Scientist: The target is the HigA family addiction module antitoxin from Thalassospira, and the binder is a nanobody. Residues are numbered sequentially along each chain.
Target sequence: MSMTARKPVSVGEMLVTEFMEPMELIQTALAEAMGVPRKHVNELCNNRRRITAETATVLARVFGNSAEFWINIQARNVLNSRLSSSANA
Starting binder, the first baseline: QVQLVESGGGLVQAGGSLRLSCAASGNSSLAGQVGWYRQTPGSQRELVATILAASFDSAGNTNYVDSVKGRFTISGDNAKNTVYLQMSSLKPEDTAVYYCNLKMWDSSAGKPTNYWGQGTQVTVSS

Computed backbone of the complex, before any changes:
């Protein structure tokens, strides 16, 4: 697999580029579907809010994927951050 | 793999009503965004209405093009994997082929994917 990115795709990047943009889904509509304020969605899109199991479950219901999909993206970003900051990458 | 089949089109007089249905078949329940688009010959498909499948029960999260607001209502039924477009106060300019669209996660592709039906003709006579 040829990779152009230097680190794993963030939750916000995945949400915006792979889900919302292709679906022409604006933040207000997603917020209504999730039952949260638009600010909550904005924070998710900008990586200013961590996803919880509850949030991941709601995202999975909206898009038809799994809560594990979202949690694993977040986990990979946390792990990558740890590995990149150590002398032993 | 999702297949979409539209029905309910036909000929109706101006001021009349029609209800379009879009039944989804395949191995998964509807999720993502479902919508109706319409097209006249020589033009691009235009958005008519969308709804998120997660919002079928609340009847929220709808979006409509301005020209149909107050006249058309999009809704869905999760148990039947079906989305509807209730069209009322129809005008000759509503004449078009109406297409069902689904933007949903596709496990085989590992990404959200667009699915389209084959369309149903709506003709509004004056």
């Amino acid at each position: 697999m040829s990779m152009t990115a230097r680190k794993p795709v963030s939750v916000g990047e995945m949400l915006v580029t792979e889900f919302m943009e292709p679906m022409e889904l604006i933040q207000t509509a997603l917020a209504e579907a999730m039952g949260v304020p638009r600010k909550h969605v904005n924070e998710l899109c900008n990586n200013r809010r961590r996803i919880t199991a509850e949030t991941a479950t709601v995202l999975a219901r909206v898009f038809g994927n799994s809560a594990e999909f979202w949690i694993n993206i977040q986990a990979r970003n946390v792990l990558n951050s740890r590995l990149s900051s150590s002398a032993n990458a | 793999q999702v297949q979409l089949v539209e029905s309910g089109g036909g000929l109706v007089q101006a001021g009349g009503s029609l209800r379009l249905s879009c039944a989804a078949s395949g191995n998964s329940s509807l999720a993502g965004q479902v919508g109706w688009y319409r097209q006249t010959p020589g033009s691009q498909r235009e958005l008519v209405a969308t709804i998120l499948a997660a919002s079928f029960d609340s009847a929220g999260n709808t979006n409509y093009v301005d020209s149909v607001k107050g006249r058309f209502t999009i809704s869905g039924d999760n148990a039947k994997n079906t989305v509807y477009l209730q069209m009322s106060s129809l005008k000759p300019e509503d004449t078009a082929v109406y297409y069902c669209n689904l933007k949903m996660w596709d496990s085989s592709a590992g990404k959200p994917t667009n699915y389209w039906g084959q369309g149903t003709q709506v003709t509004v006579s004056s």
The structures here, and the direction in which each change moves binding, are computed predictions that no measurement has confirmed. Would the variant with G to E at position 32, in the first binding loop, be preferred over the baseline for engaging the target?

Colleague: No, the baseline is predicted to bind much better, so it stays. In the baseline, the binder's G32 pairs backbone to backbone with V62, at the end of a target helix. With E32 the model no longer gives a trustworthy placement, so there are no new contacts to read. A likely reason is size and charge: glycine has no side chain, while glutamate brings a long, negative one to a spot beside the target's greasy V62 and F63.

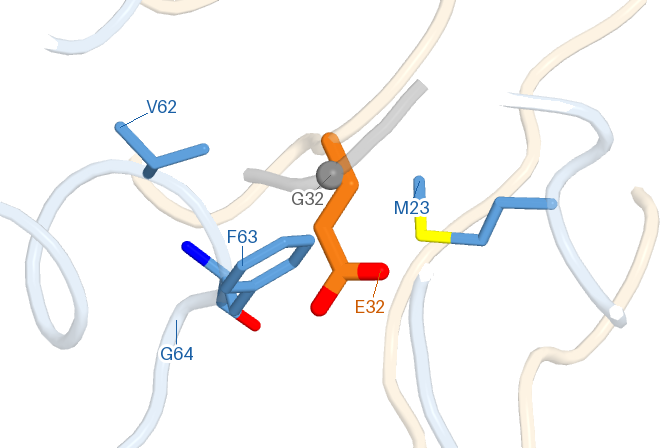
G to E at position 32, with the old side chain in gray, the new one in orange and the target's M23, V62, F63 and G64 in blue. Dashes in these pictures mark polar contacts in a single prediction; the description keeps to bonds found in a majority of the models.

Scientist: Say what G to V at position 32, together with W to T at position 105 in the third loop, does to the interaction with the target.

Colleague: It is predicted to loosen the interaction, and the baseline stays. The binder's W105 starts out lying against the target's F19, G64, N65 and F69, and its backbone pairs with that of F63. T105 keeps only G64 from that group, though its side chain does hydrogen-bond to the backbone of F63. V32 now leans on F63, and G32's backbone bond to V62 is gone. The whole binder also shifts, picking up contacts through G110 and K111 but losing A54's contact with V62. Threonine is much smaller than tryptophan and has no ring, which may explain part of the loss, but the two changes can't be separated here.

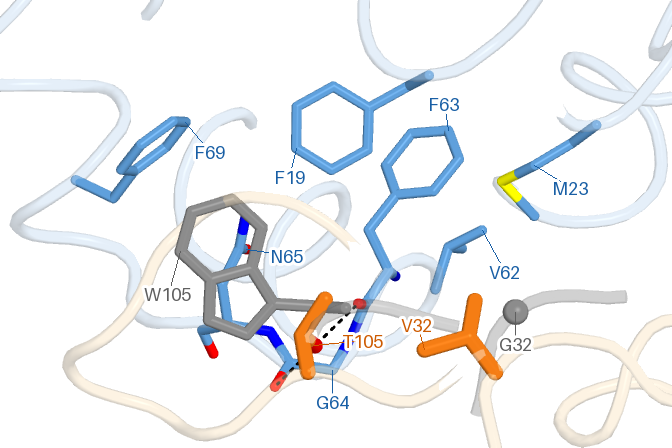
W to T at position 105 and G to V at position 32, with the target's F19, M23, V62, F63, G64, N65 and F69.

Scientist: Does G to N at position 32 make the binder bind the target better?

Colleague: No, it is expected to bind worse, and the baseline is unchanged. On paper N32 looks productive: its side chain hydrogen-bonds to the backbone of the target's F63 and G64 and rests against F63. But the backbone bond from position 32 to V62 disappears, as does the one between the binder's W105 and F63, and A54 lets go of V62. My inference is that even a mid-sized side chain takes up room that glycine leaves free, so the new bonds cost older ones.

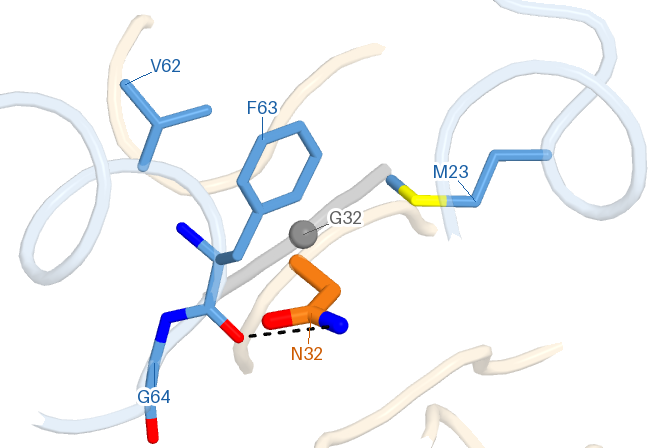
G to N at position 32, with the target's M23, V62, F63 and G64.

Scientist: Would a variant with S to G at position 55, in the second loop, and P to R at position 112, late in the third, be preferred over the baseline?

Colleague: No, the baseline is predicted to be much the stronger binder, and it stays. Before the changes, P112 sits against E18, F19 and M23 on a target helix, while S55 is only loosely near A33. Afterwards the model finds no reliable placement for either residue. R112 could in principle attract the negative E18, but it is also long and charged where the proline met F19 and M23, which may be the problem. Since both changes came together, neither can be blamed with certainty.

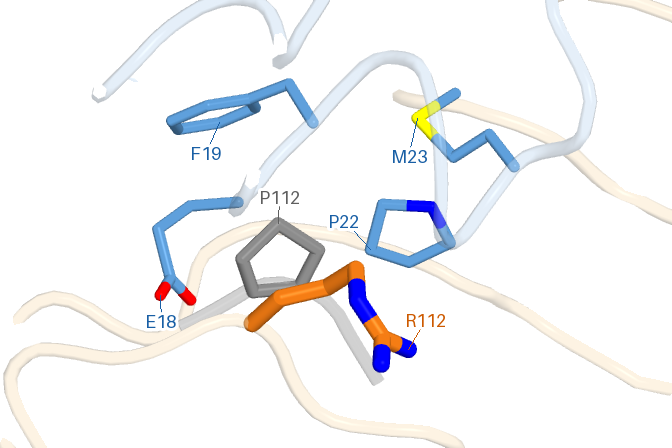
P to R at position 112, with the target's E18, F19, P22 and M23.

Scientist: Say what Q to L at position 33, in the first loop, plus M to Q at position 104, in the third, does to the interaction.

Colleague: Nothing notable; the interaction is predicted to hold, and the baseline is kept. Q33 begins with a side-chain hydrogen bond to the backbone of the target's M23. L33 gives that up and rests against M23 instead, so one kind of contact may simply stand in for another. At position 104 there is little to lose: the methionine only grazes M23 and F63, and the glutamine only grazes F63. P112 does lose its contact with E18.

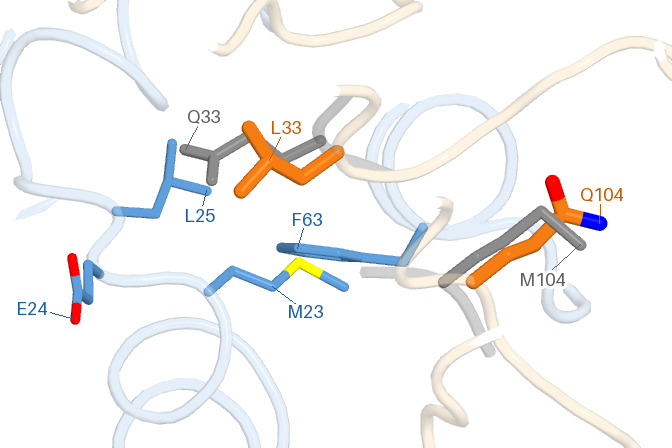
Q to L at position 33 and M to Q at position 104, with the target's M23, E24, L25 and F63.

Scientist: Does K to G at position 103, in the third loop, make the binder bind better?

Colleague: No, binding is predicted to get worse, and the baseline stays. K103 lies along the target's P22 and M23, two neighbors on a helix. G103 has no side chain to lay there and is left with a faint contact to M23. The simplest inference is lost size: this spot needs a side chain that covers P22 and M23.

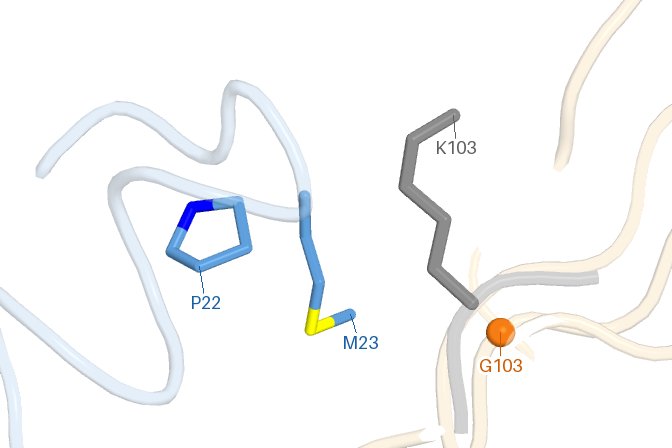
K to G at position 103, with the target's P22 and M23.

Scientist: Would the variant with A to G at position 31, in the first loop, be preferred over the baseline?

Colleague: No, the baseline is predicted to bind better, and it remains. The contacts don't say much about why. A31 sits close to the target's R61, V62, F63 and G64 without pressing firmly on any of them, and G31 does the same. The one recorded loss is elsewhere, where K103 no longer touches M23. The change removes just one methyl group, so any reason would be a guess.

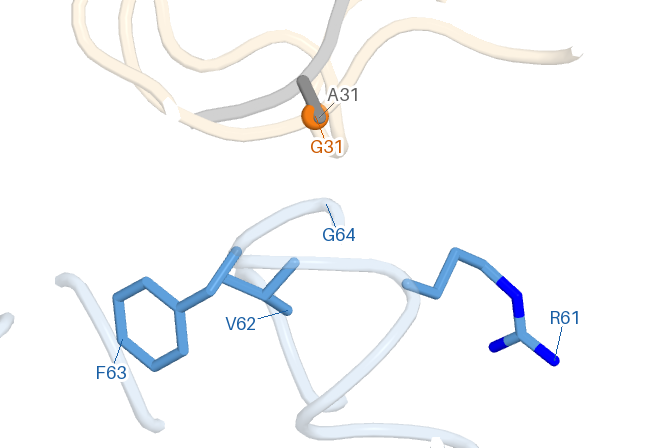
A to G at position 31, with the target's R61, V62, F63 and G64.

Scientist: Say what L to E at position 52, in the second loop, with K to W at position 103, does to the interaction.

Colleague: It is predicted to loosen it badly, and the baseline is retained. L52 normally nestles against the target's L25 and A33, and K103 against P22 and M23. With both replaced, the model can't place either new residue reliably. A negative glutamate facing greasy L25 and A33 is a plausible culprit, but the bulky W103 arrived at the same time, so the pair shares the blame.

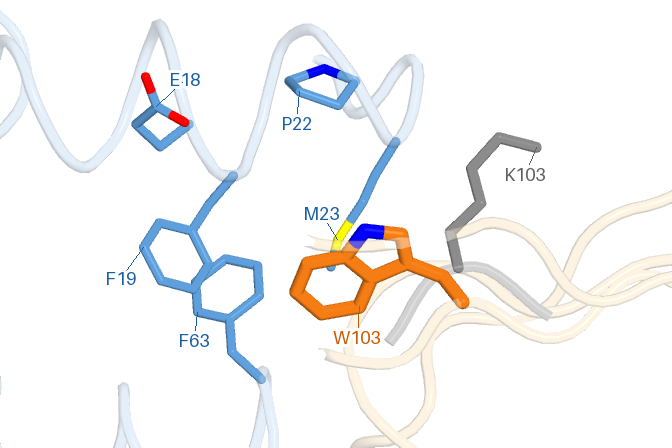
K to W at position 103, with the variant laid onto the earlier design's pose and the target's E18, F19, P22, M23 and F63 shown.

Scientist: Does S to T at position 29, with Q to L at position 33, both in the first loop, make the binder bind better?

Colleague: Yes, binding is predicted to go up, and this variant becomes the new baseline. Again the side-chain bond from Q33 to the backbone of M23 gives way to L33 resting on M23's side chain, a greasy match that may suit the spot. N61, a framework residue just past the second loop, also gains a hydrogen bond to the target's E32. Neither S29 nor T29 holds any steady contact with the target. Still, the same leucine made no clear difference when paired with Q104, so the gain belongs to the pair of changes rather than to L33 alone.

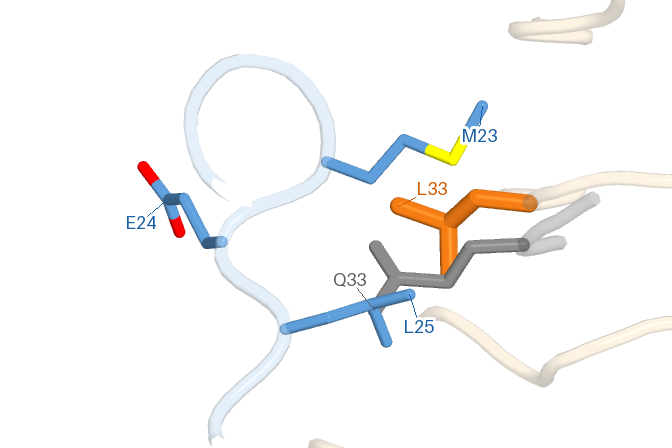
Q to L at position 33, with the target's M23, E24 and L25.

Scientist: Against that new baseline, with T29 and L33, would P to S at position 112 be preferred?

Colleague: No; neither is predicted to bind better, so the baseline stays. In this baseline P112 rests on the target's F19. S112 leaves F19, hydrogen-bonds through its side chain to the backbone of E18 and touches P22, while W105 loses its contact with G64. Serine is small and polar, so it may swap greasy contact for a hydrogen bond at roughly even value.

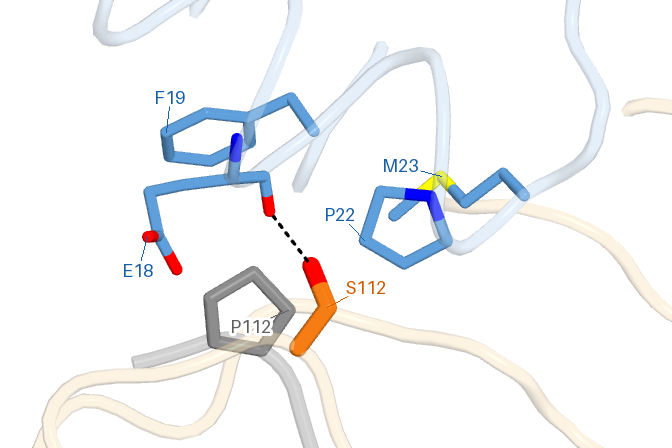
P to S at position 112, with the target's E18, F19, P22 and M23.

Scientist: Say what G to V at position 32 does to the interaction when it is the only change.

Colleague: It is predicted to weaken the interaction severely, and the baseline holds. The backbone pairing between G32 and the target's V62 is present before the change, and afterwards the model has no dependable placement for V32. Valine carries no charge, so charge can't be the whole story at this position. Size is the property that E, N and V share against glycine, and it is the likelier reason.

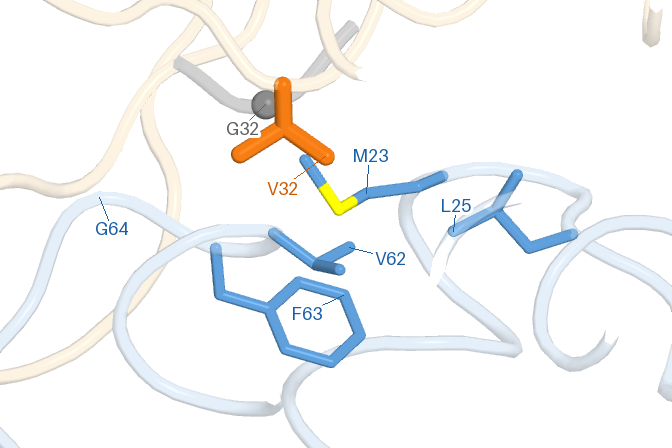
G to V at position 32, with the target's M23, L25, V62, F63 and G64.

Scientist: Does A to H at position 54, in the second loop, make the binder bind better?

Colleague: No, it is predicted to bind much worse, and the baseline is unchanged. A54 sits snugly against the target's V62. H54 turns up against R61 instead, and N61 on the binder loses its hydrogen bond to E32. Histidine is larger and more polar than alanine, which probably makes it a poor partner for greasy V62.

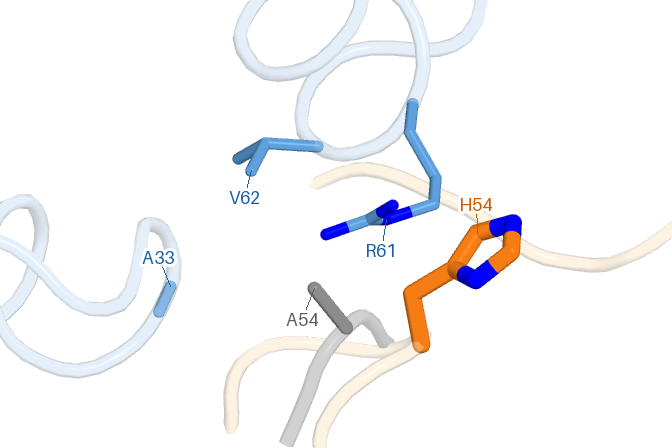
A to H at position 54, with the target's A33, R61 and V62.

Scientist: Would a variant with L to Y at position 33 and A to S at position 54 be preferred over the baseline?

Colleague: No, the baseline is predicted to bind far better, and it stays. L33 rests on the target's M23, but Y33 moves over to L25. S54 has no lasting contact, so V62 is abandoned here too. The damage spreads: L52 loses L25, and N61 loses both its contact with A29 and its hydrogen bond to that residue's backbone. Serine is barely bigger than alanine but polar, so polarity beside V62 may matter at position 54. How much of the harm comes from Y33 can't be told.

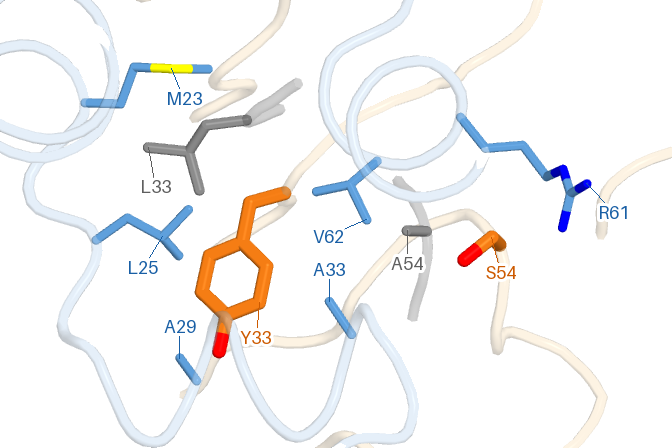
L to Y at position 33 and A to S at position 54, with the target's M23, L25, A29, A33, R61 and V62.

Scientist: Say what L to I at position 52 does to the interaction.

Colleague: Nothing notable; the interaction is predicted to hold, and the baseline is kept. L52 touches the target's L25, and I52 touches L25, A29 and A33. Against that gain, N61 loses its hydrogen bond to E32, which may cancel it out. Leucine and isoleucine are similar in size and equally greasy, so a small effect is no surprise.

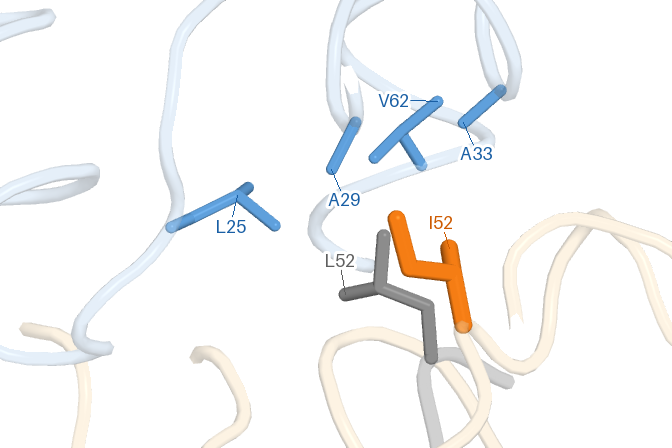
L to I at position 52, with the target's L25, A29, A33 and V62.

Scientist: Does W to M at position 105 make the binder bind better?

Colleague: No, it is predicted to bind much worse, and the baseline remains. W105 covers the target's F19, G64, N65 and F69 and pairs its backbone with F63. With M105 the model can't settle on a placement. Methionine is greasy and fairly long, so greasiness alone doesn't seem to be enough. The broad aromatic ring is the likely missing piece next to two phenylalanines.

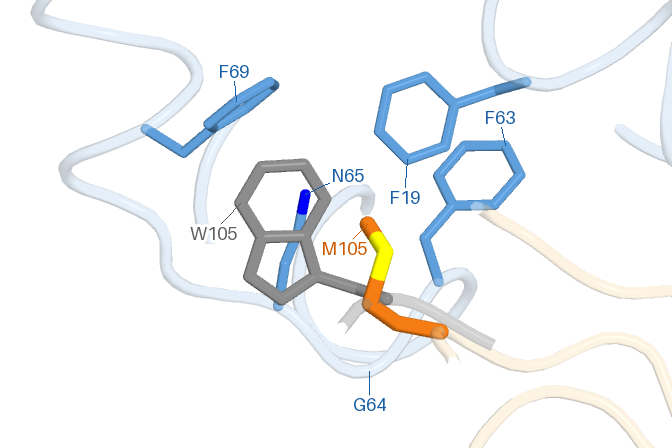
W to M at position 105, with the target's F19, F63, G64, N65 and F69.

Scientist: Would the variant with P to M at position 112 be preferred over the baseline?

Colleague: Yes, it is predicted to bind better, and it becomes the new baseline. P112 touches only the target's F19, whereas M112 reaches F19, P22 and M23. W105 gives up G64, evidently at an acceptable price. Methionine's longer, uncharged side chain probably lets it cover more of this greasy helix face.

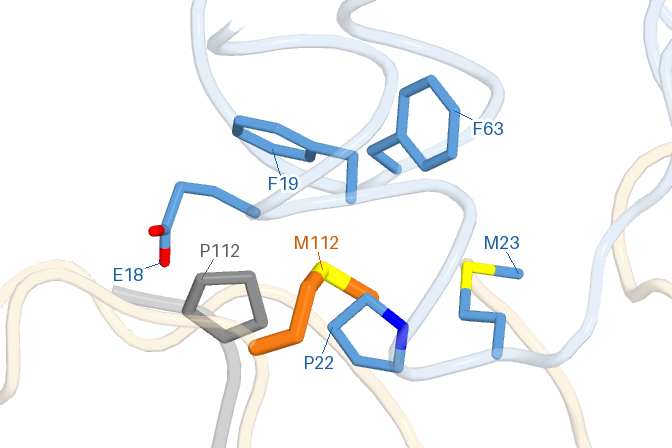
P to M at position 112, with the target's E18, F19, P22, M23 and F63.

Scientist: With M112 now in the baseline, say what K to I at position 103 does to the interaction.

Colleague: It is predicted to tighten the interaction, and this variant is the baseline from here on. K103 was touching the target's M23, and I103 covers both P22 and M23. Its neighbors gain as well: A31 and M112 now reach F63, and W105 regains G64. Isoleucine has no charge to keep near water, so it likely suits these two greasy residues better than lysine does.

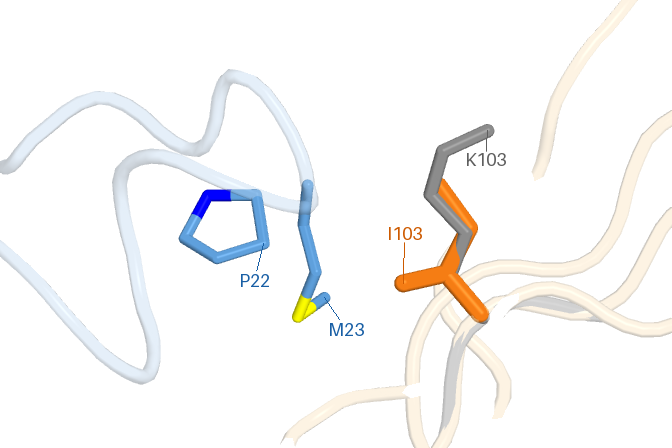
K to I at position 103, with the target's P22 and M23.

Scientist: Does S to T at position 55 make the binder bind better?

Colleague: No, binding is predicted to stay about the same, and the baseline stands. S55 is only near the target's A33, while T55 settles against it, and L52 picks up A29. The extra methyl group adds contact, but the contacts don't show why that brings no predicted gain.

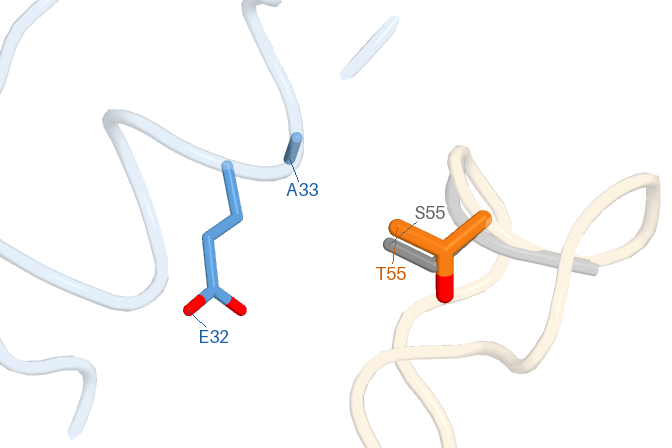
S to T at position 55, with the target's E32 and A33.

Scientist: So which design is the overall best, and how does it compare with the start?

Colleague: It is the baseline that carries T29, L33, I103 and M112, and it is predicted to bind much better than the starting binder.
Final binder: QVQLVESGGGLVQAGGSLRLSCAASGNSTLAGLVGWYRQTPGSQRELVATILAASFDSAGNTNYVDSVKGRFTISGDNAKNTVYLQMSSLKPEDTAVYYCNLIMWDSSAGKMTNYWGQGTQVTVSS

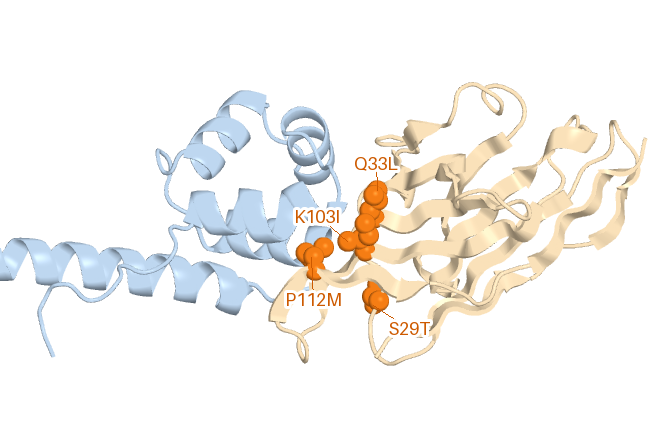
The whole final complex, with the target in pale blue, the binder in pale orange and the side chains that differ from the start as orange spheres.

Scientist: What does this target want from a binder, then?

Colleague: The predictions favor a mostly greasy surface with a few exact backbone contacts. Position 105 needs tryptophan, set among the target's F19, F63, G64, N65 and F69; methionine alone fails there, and threonine fares poorly alongside V32. Position 32 should stay glycine, because E, N and V all do worse and the backbone pairing with V62 seems to depend on having no side chain in the way.

Around the target's P22 and M23, uncharged side chains with some reach look best: isoleucine at 103 and methionine at 112. Avoid glycine at 103. Serine at 112 is merely tolerated, and arginine there is suspect, though it was only seen together with G55.

Scientist: And the first and second loops?

Colleague: At 54, keep the small, greasy alanine against V62. Histidine does badly alone, and serine does badly beside Y33. At 52, leucine or isoleucine suits L25, while glutamate looks risky, though it was only tried with W103. Leucine at 33 fits against M23, but its benefit shows only in company with T29. Alanine is favored over glycine at 31, for reasons the contacts leave open. Position 55 accepts threonine without gain.

The broader lesson is to judge a change by what it costs its neighbors as well as by what it adds. N32 gains hydrogen bonds and is still predicted to lose, while I103 improves its own contacts and those around it.